Designing a nanobody against a C39 peptidase domain

The surface this nanobody covers combines a stretch of helix, several strands and their neighboring loops, with greasy and aromatic side chains among charged ones. It belongs to a cysteine peptidase family C39 domain-containing protein from Fundidesulfovibrio agrisoli.

Target sequence: MTQFQLNSGLICYVLVARHFHEDITPESLVHKYSIVESNLDPSVLVRIAREGGFKCKMATLDWKKLFRVGEAFPIIARFNDGRYVILSGVRGEAQSGDVALIDPSSGNYQFQFYTREQLEAAWSGQAMMI

Starting nanobody: EVQLQASGGGLVQPGGSLRLSCAASGITVSDYIMSWYRQAPGKQREVVATIFSSGFTNYQDSVEGRFTISRDMAKNTVYLQMNSLKPEDTAVYFCNAQLGGSDRREYWGQGTQVTVSS

Computed backbone of the complex, before any changes:
Amino acid sequence: MTQFQLNSGLICYVLVARHFHEDITPESLVHKYSIVESNLDPSVLVRIAREGGFKCKMATLDWKKLFRVGEAFPIIARFNDGRYVILSGVRGEAQSGDVALIDPSSGNYQFQFYTREQLEAAWSGQAMMI
Amino acid sequence: EVQLQASGGGLVQPGGSLRLSCAASGITVSDYIMSWYRQAPGKQREVVATIFSSGFTNYQDSVEGRFTISRDMAKNTVYLQMNSLKPEDTAVYFCNAQLGGSDRREYWGQGTQVTVSS
Repeated sequence: MTQFQLNSGLICYVLVARHFHEDITPESLVHKYSIVESNLDPSVLVRIAREGGFKCKMATLDWKKLFRVGEAFPIIARFNDGRYVILSGVRGEAQSGDVALIDPSSGNYQFQFYTREQLEAAWSGQAMMI
Repeated sequence: EVQLQASGGGLVQPGGSLRLSCAASGITVSDYIMSWYRQAPGKQREVVATIFSSGFTNYQDSVEGRFTISRDMAKNTVYLQMNSLKPEDTAVYFCNAQLGGSDRREYWGQGTQVTVSS
């Protein structure tokens, strides 16, 4: 990854997709698609995913729906600031639960838990469903 | 009663391989977030690899490409295949299971020692 430009959308896609595609890296996608922006437009990310063989779409989710999506995890969420994270699962019930989240800006891509308040402060529901 | 029985540790030379096993009873591993943690002497316990209920896996950067977490539903067991082992991988490894609820249920197995030295 570059020290000056983190492409969170490409990293989220690569982390989700690598179970199916060997040799995919964020760097290879930057080269292949001539990507210059760090906060990737959702339409570009959808196109990359579809050309990579995935059936995907942008959707609007909310907190309650996260507890009903089941096998649809992992979900690539686009935060209000344009950054992308992976929502990898939920714990508990909608009233008192939390969500497991992988933020590409973390150095080791480890998951962390967000409460409803933490997530809704940063996210309005924009997601890419793969 | 929930039990996580970790095994498979040992002494191995740099570049070697080991496979850790975490046999679970009292839970179904696919219903849980299953992780391997490790703790080296004098360091904090850290997550190494996780497999989520959906089958999605995630790894610490230092082990990406060398370690593989998997599960065998018939044996109700989670594995950590460790390849290209380095001295810095020396630690006690622990199996962990997390299931959400109001009190955030969490279970730990006994540690299994992995030692990588020449």

All structures and binding effects here are computed, not measured. Numbering runs sequentially along each chain rather than following an antibody scheme. Each round mutates the nanobody and compares the variant with the best design so far, which changes only where stated.

1. What happens with Q98R/R104S, both in CDR3? Result: The pair is predicted to weaken binding greatly. Originally, Gln98 hydrogen-bonds to the target's Arg91, while Arg104 sits near that like charge and forms a salt bridge with the target's Asp98. The variant has no reliable modelled position. Losing the bridge or putting another positive charge by Arg91 could be responsible.

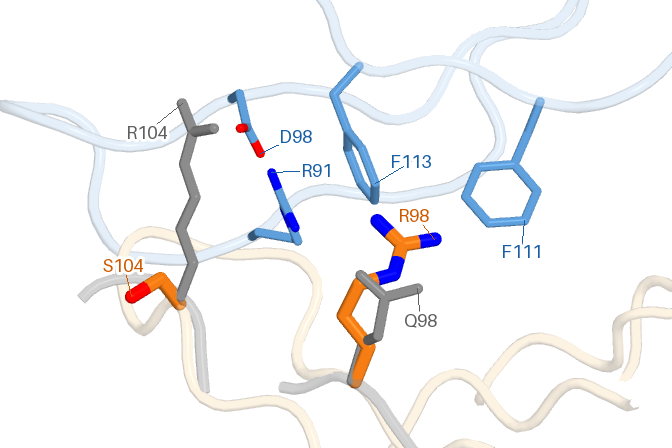
Q98R/R104S overlaid on the earlier pose near target Arg91 and Asp98, with old side chains gray, new ones orange and target residues blue. Dashes in these pictures mark polar contacts in a single prediction; some don't hold up in repeat predictions, and the text doesn't count them.

2. How does T50V/F52S in CDR2 fare? Result: It is computed to be highly unfavorable. Thr50 and Phe52 both rest against the target's Phe111, and Phe52 also covers target Ser88 and Ala100. The variant cannot be placed with confidence. Serine would leave much of the ring's space empty, though the valine may contribute too.

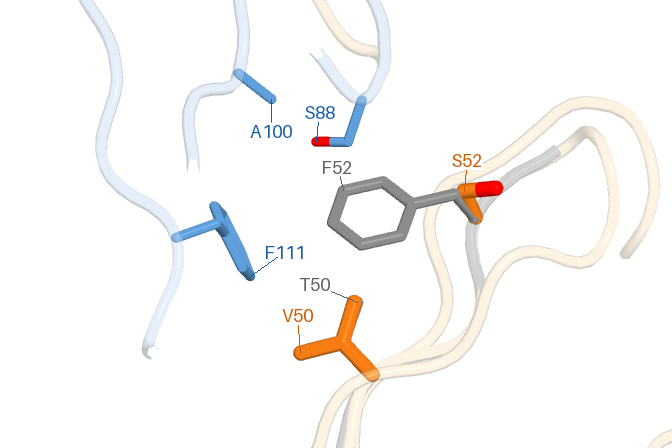
T50V/F52S overlaid on the earlier pose by target Ser88, Ala100 and Phe111.

3. What does I33S do in CDR1? Result: This mutation is expected to hurt badly. Ile33 lies against the target's Phe113, and with serine no dependable complex emerges. A small polar side chain probably offers that aromatic ring too little greasy surface.

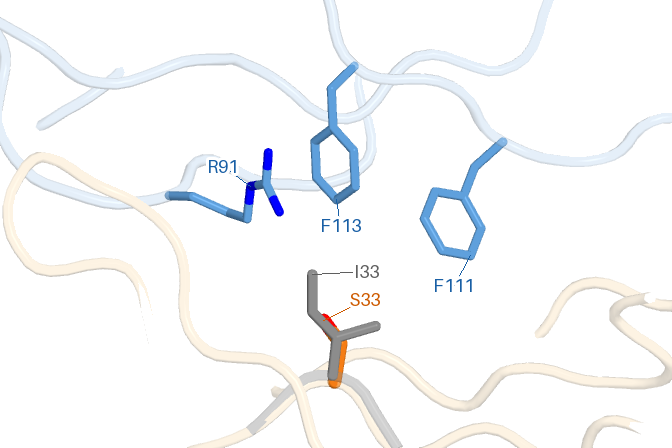
I33S overlaid on the earlier pose near target Phe111 and Phe113.

4. What about F56L/G101R, spanning CDR2 and CDR3? Result: Predicted binding is far weaker. Phe56 nestles among the target's His19, Pro74, Ile86, Ser88 and Ile102, while Gly101 only grazes target Arg91 and Gly92. The variant's placement is uncertain. Leucine may underfill the pocket, or the new arginine may repel Arg91.

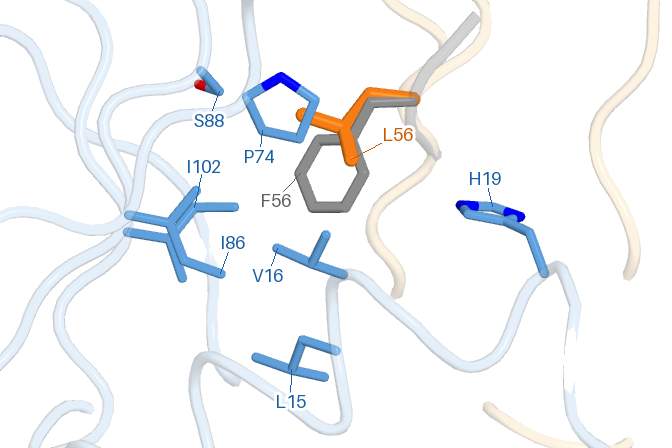
F56L overlaid on the earlier pose among target His19, Pro74, Ile86 and Ile102.

5. How does F56P, a single CDR2 mutation, compare? Result: It is computed to be strongly unfavorable. No trustworthy binding arrangement is found. Proline lacks phenylalanine's reach toward the target's His19, Pro74 and Ile86, and it constrains the backbone, so either lost packing or a distorted loop could explain this.

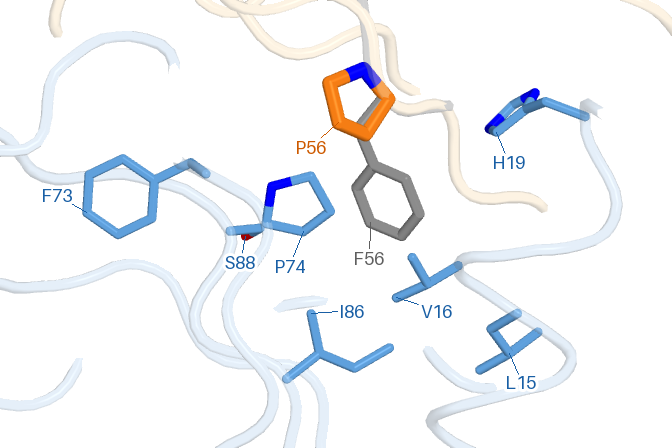
F56P overlaid on the earlier pose among target His19, Pro74 and Ile86.

6. What follows from F52G in CDR2 with S102L in CDR3? Result: Together they are expected to hurt severely. Glycine removes the ring covering the target's Ser88, Ala100 and Phe111, whereas the nanobody's Ser102 only brushes target Ser96. The variant has no clear fit. The missing ring is the likelier cause, but it is not tested alone.

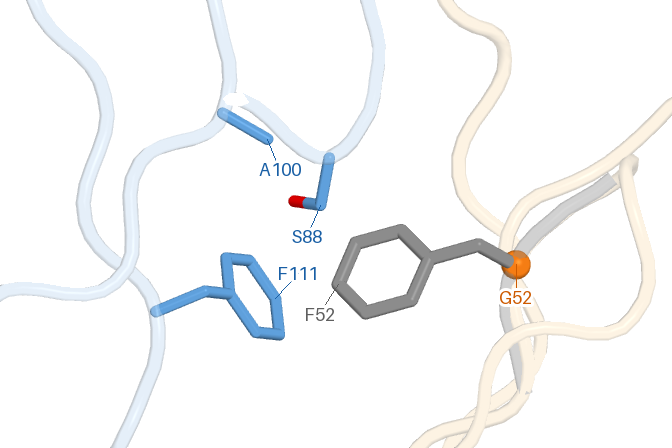
F52G overlaid on the earlier pose by target Ser88, Ala100 and Phe111.

7. What is the effect of S53D in CDR2? Result: It is predicted to strengthen binding. Ser53 has no consistent partner, but Asp53 lies against the target's Arg91 and forms a salt bridge with it, a plausible source of the gain. The nanobody's Gly101 also acquires a backbone hydrogen bond to target Asp98. This variant becomes the best design so far.

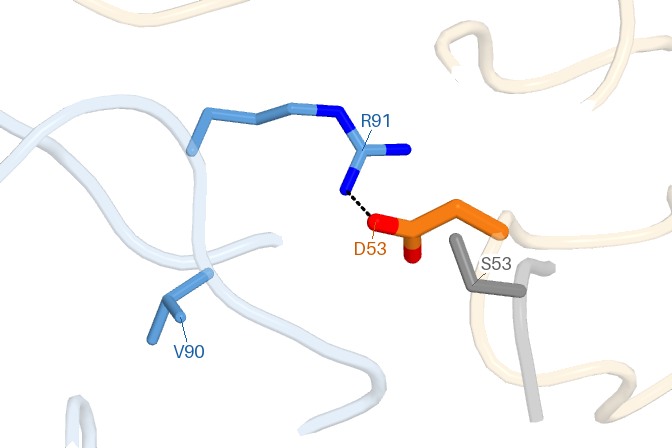
S53D beside target Val90 and Arg91.

8. With Asp53 in place, what does Q98R do alone in CDR3? Result: Predicted binding weakens sharply. Gln98 now sits against the target's Phe111, and the arginine variant cannot be positioned reliably. A longer, charged side chain may fit poorly beside that ring. This mutation could also account for round 1, although the background differs.

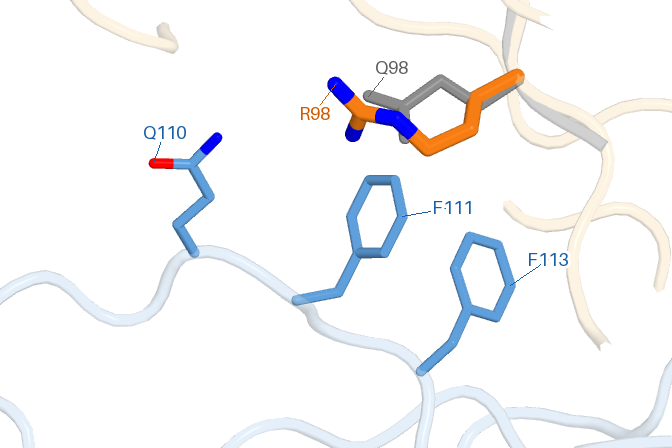
Q98R overlaid on the earlier pose near target Gln110, Phe111 and Phe113.

9. How does G100N in CDR3 turn out? Result: The mutation is computed to be very unfavorable. Gly100 skims the target's Arg91, Asp98 and Phe113, and with asparagine the complex is uncertain. Such light contacts explain little, but the loop may need glycine's small size or backbone freedom.

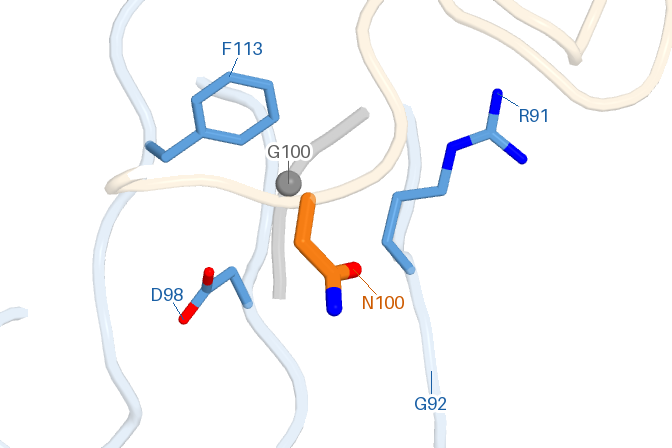
G100N near target Arg91, Asp98 and Phe113.

10. What happens when F52H in CDR2 accompanies G100R in CDR3? Result: The combination is expected to hurt greatly. Histidine puts a more polar ring where Phe52 meets the target's Ser88, Ala100, Ile102 and Phe111, and arginine adds bulk and charge near target Arg91. No convincing placement emerges, and either mutation could be the cause.

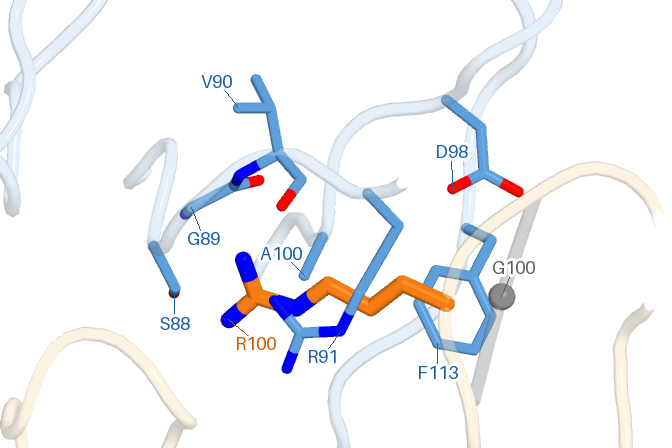
G100R overlaid on the earlier pose near target Arg91, Asp98 and Phe113.

11. Does D53E in CDR2 make a difference? Result: It is predicted to weaken binding. Glu53 keeps the negative charge but loses the salt bridge to the target's Arg91 and merely brushes target Val90. A new contact between the nanobody's Gln98 and target Phe113 does not compensate. The extra carbon apparently misplaces the charge.

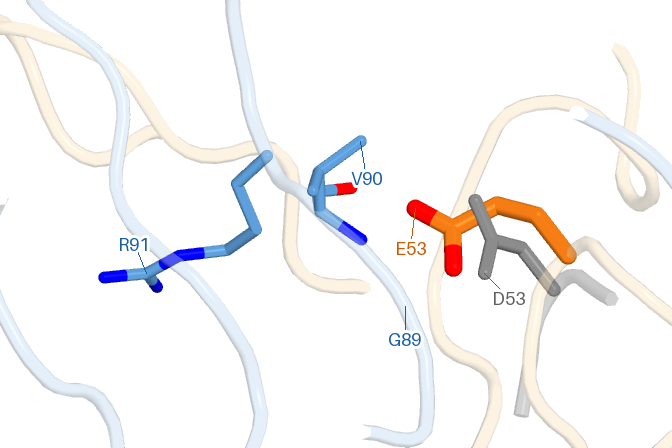
D53E beside target Gly89, Val90 and Arg91.

12. And T50S in CDR2? Result: This is computed to be unfavorable. Both threonine and serine touch the target's Phe111, so the contacts do not explain the difference. Threonine's methyl group may make the fit snugger.

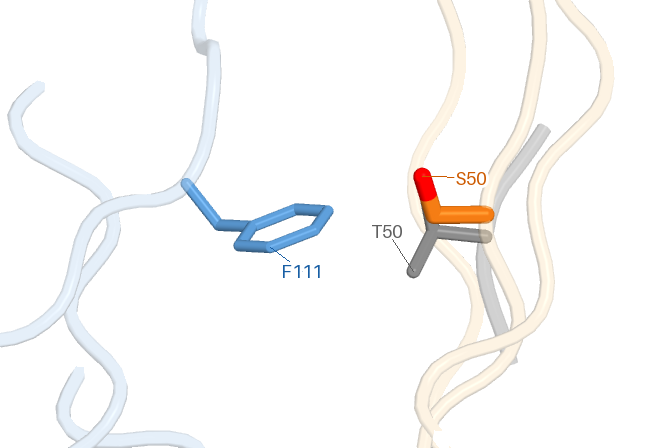
T50S beside target Phe111.

13. What comes of I33V in CDR1 with Y59W in CDR2? Result: The pair is predicted to strengthen binding greatly. Val33 keeps isoleucine's contacts with the target's Phe111 and Phe113. Tyr59 has no regular partner, whereas Trp59 lies against target Arg18 and His19 and makes a backbone hydrogen bond to Arg18. The nanobody's Asn58 trades its hydrogen bond to the target's Tyr109 backbone for one to Arg18, and its Asp61 bonds to Tyr109, while Asp53 loses its salt bridge. Tryptophan's broad ring against the helix is a plausible explanation, but neither mutation is isolated. Both enter the best design so far.

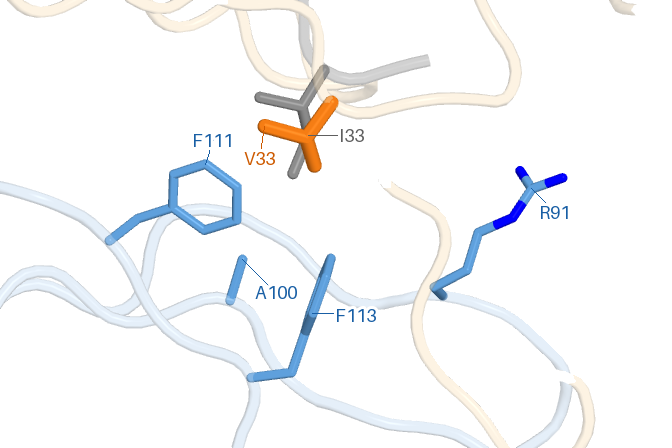
I33V near target Ala100, Phe111 and Phe113.

14. How does N58S in CDR2 fare with Q98T in CDR3? Result: A large loss of binding is predicted. Asn58 hydrogen-bonds to the target's Arg18 and touches its Ile102, while Gln98 meets target Phe111 and Phe113. The shorter replacements may fall short of these partners, but the variant's position is too uncertain to tell.

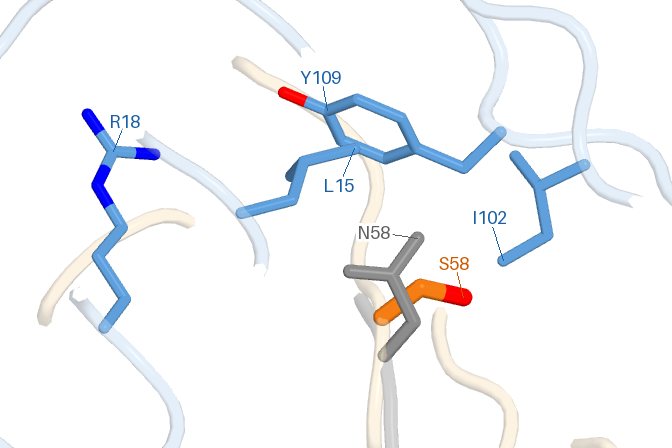
N58S near target Leu15, Arg18, Ile102 and Tyr109.

15. What does N58I do in CDR2? Result: It is expected to help. Ile58 gives up the hydrogen bond to the target's Arg18 but contacts target Leu15 and Tyr109 as well as Ile102, suggesting that this site suits a greasy side chain. Asp53 regains its salt bridge and the nanobody's Thr57 meets target His19, though Val33 and Gln98 lose touch with target Phe113. The mutation joins the best design so far.

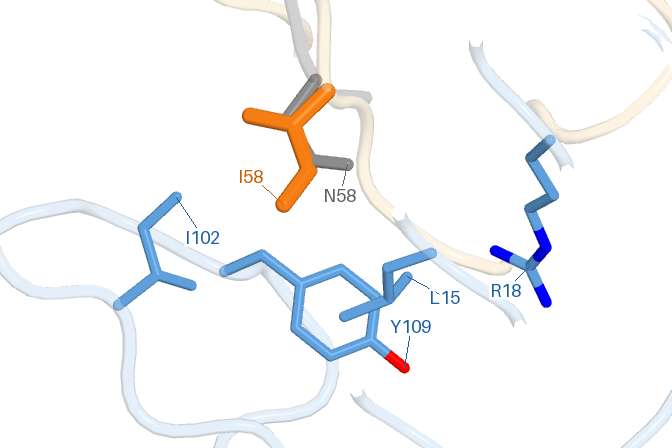
N58I among target Leu15, Arg18, Ile102 and Tyr109.

16. What about D53S/I58L, both in CDR2? Result: The pair is computed to be highly unfavorable. Ser53 only grazes the target's Arg91, with no salt bridge. Leu58 retains target Leu15 and Ile102 but misses Tyr109, and the nanobody's Thr57 and Glu64 lose packing against the target helix. Round 7 suggests that removing aspartate contributes, while leucine's share is unknown.

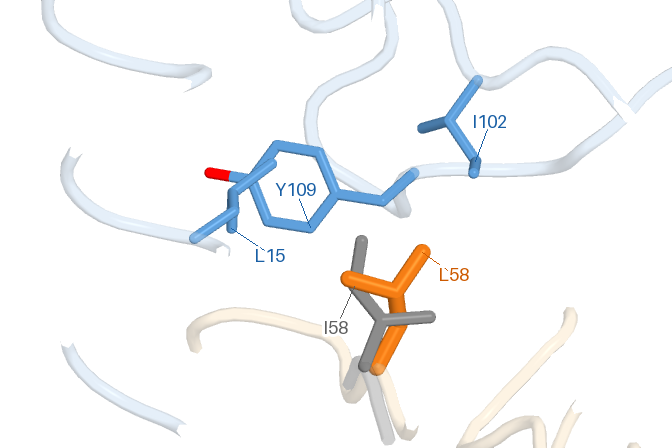
I58L among target Leu15, Ile102 and Tyr109.

The best design overall comes from round 15 and carries I33V/S53D/N58I/Y59W. Its modelled interface is confident, and it is predicted to bind far better than the start.

Final nanobody: EVQLQASGGGLVQPGGSLRLSCAASGITVSDYVMSWYRQAPGKQREVVATIFDSGFTIWQDSVEGRFTISRDMAKNTVYLQMNSLKPEDTAVYFCNAQLGGSDRREYWGQGTQVTVSS

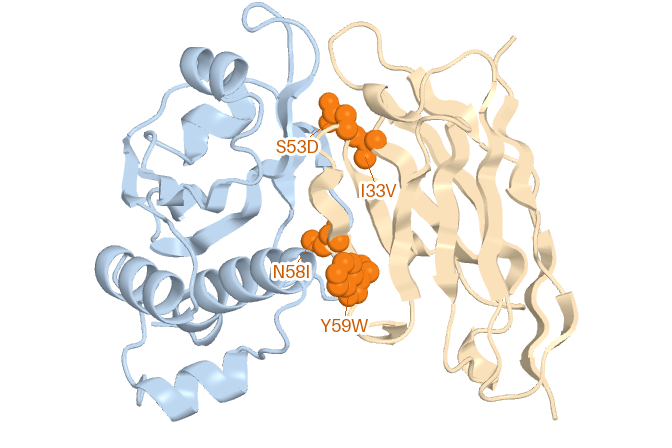
The final complex, with the target pale blue, the nanobody pale orange and side chains that differ from the start as orange spheres.

The predictions favor a greasy core centered on CDR2. The nanobody's Phe52 covers the target's strands and Phe111, Phe56 fills the pocket by target His19, Pro74 and Ile86, and Ile58 reaches target Leu15, Ile102 and Tyr109. Around target Phe111, they favor valine or isoleucine at nanobody position 33, threonine at 50 and glutamine at 98. Trp59 lies against the target helix, though its benefit is seen only together with Val33.

Complementary charges surround this core: the nanobody's Asp53 pairs with target Arg91, its Asp61 and Glu64 with target Arg18, and its Arg104 with target Asp98. The predictions argue against serine at nanobody positions 33 or 50, glutamate at 53, proline at 56, arginine at 98 and replacing Gly100. Giving up Phe52 also looks costly, although that evidence comes entirely from paired mutations.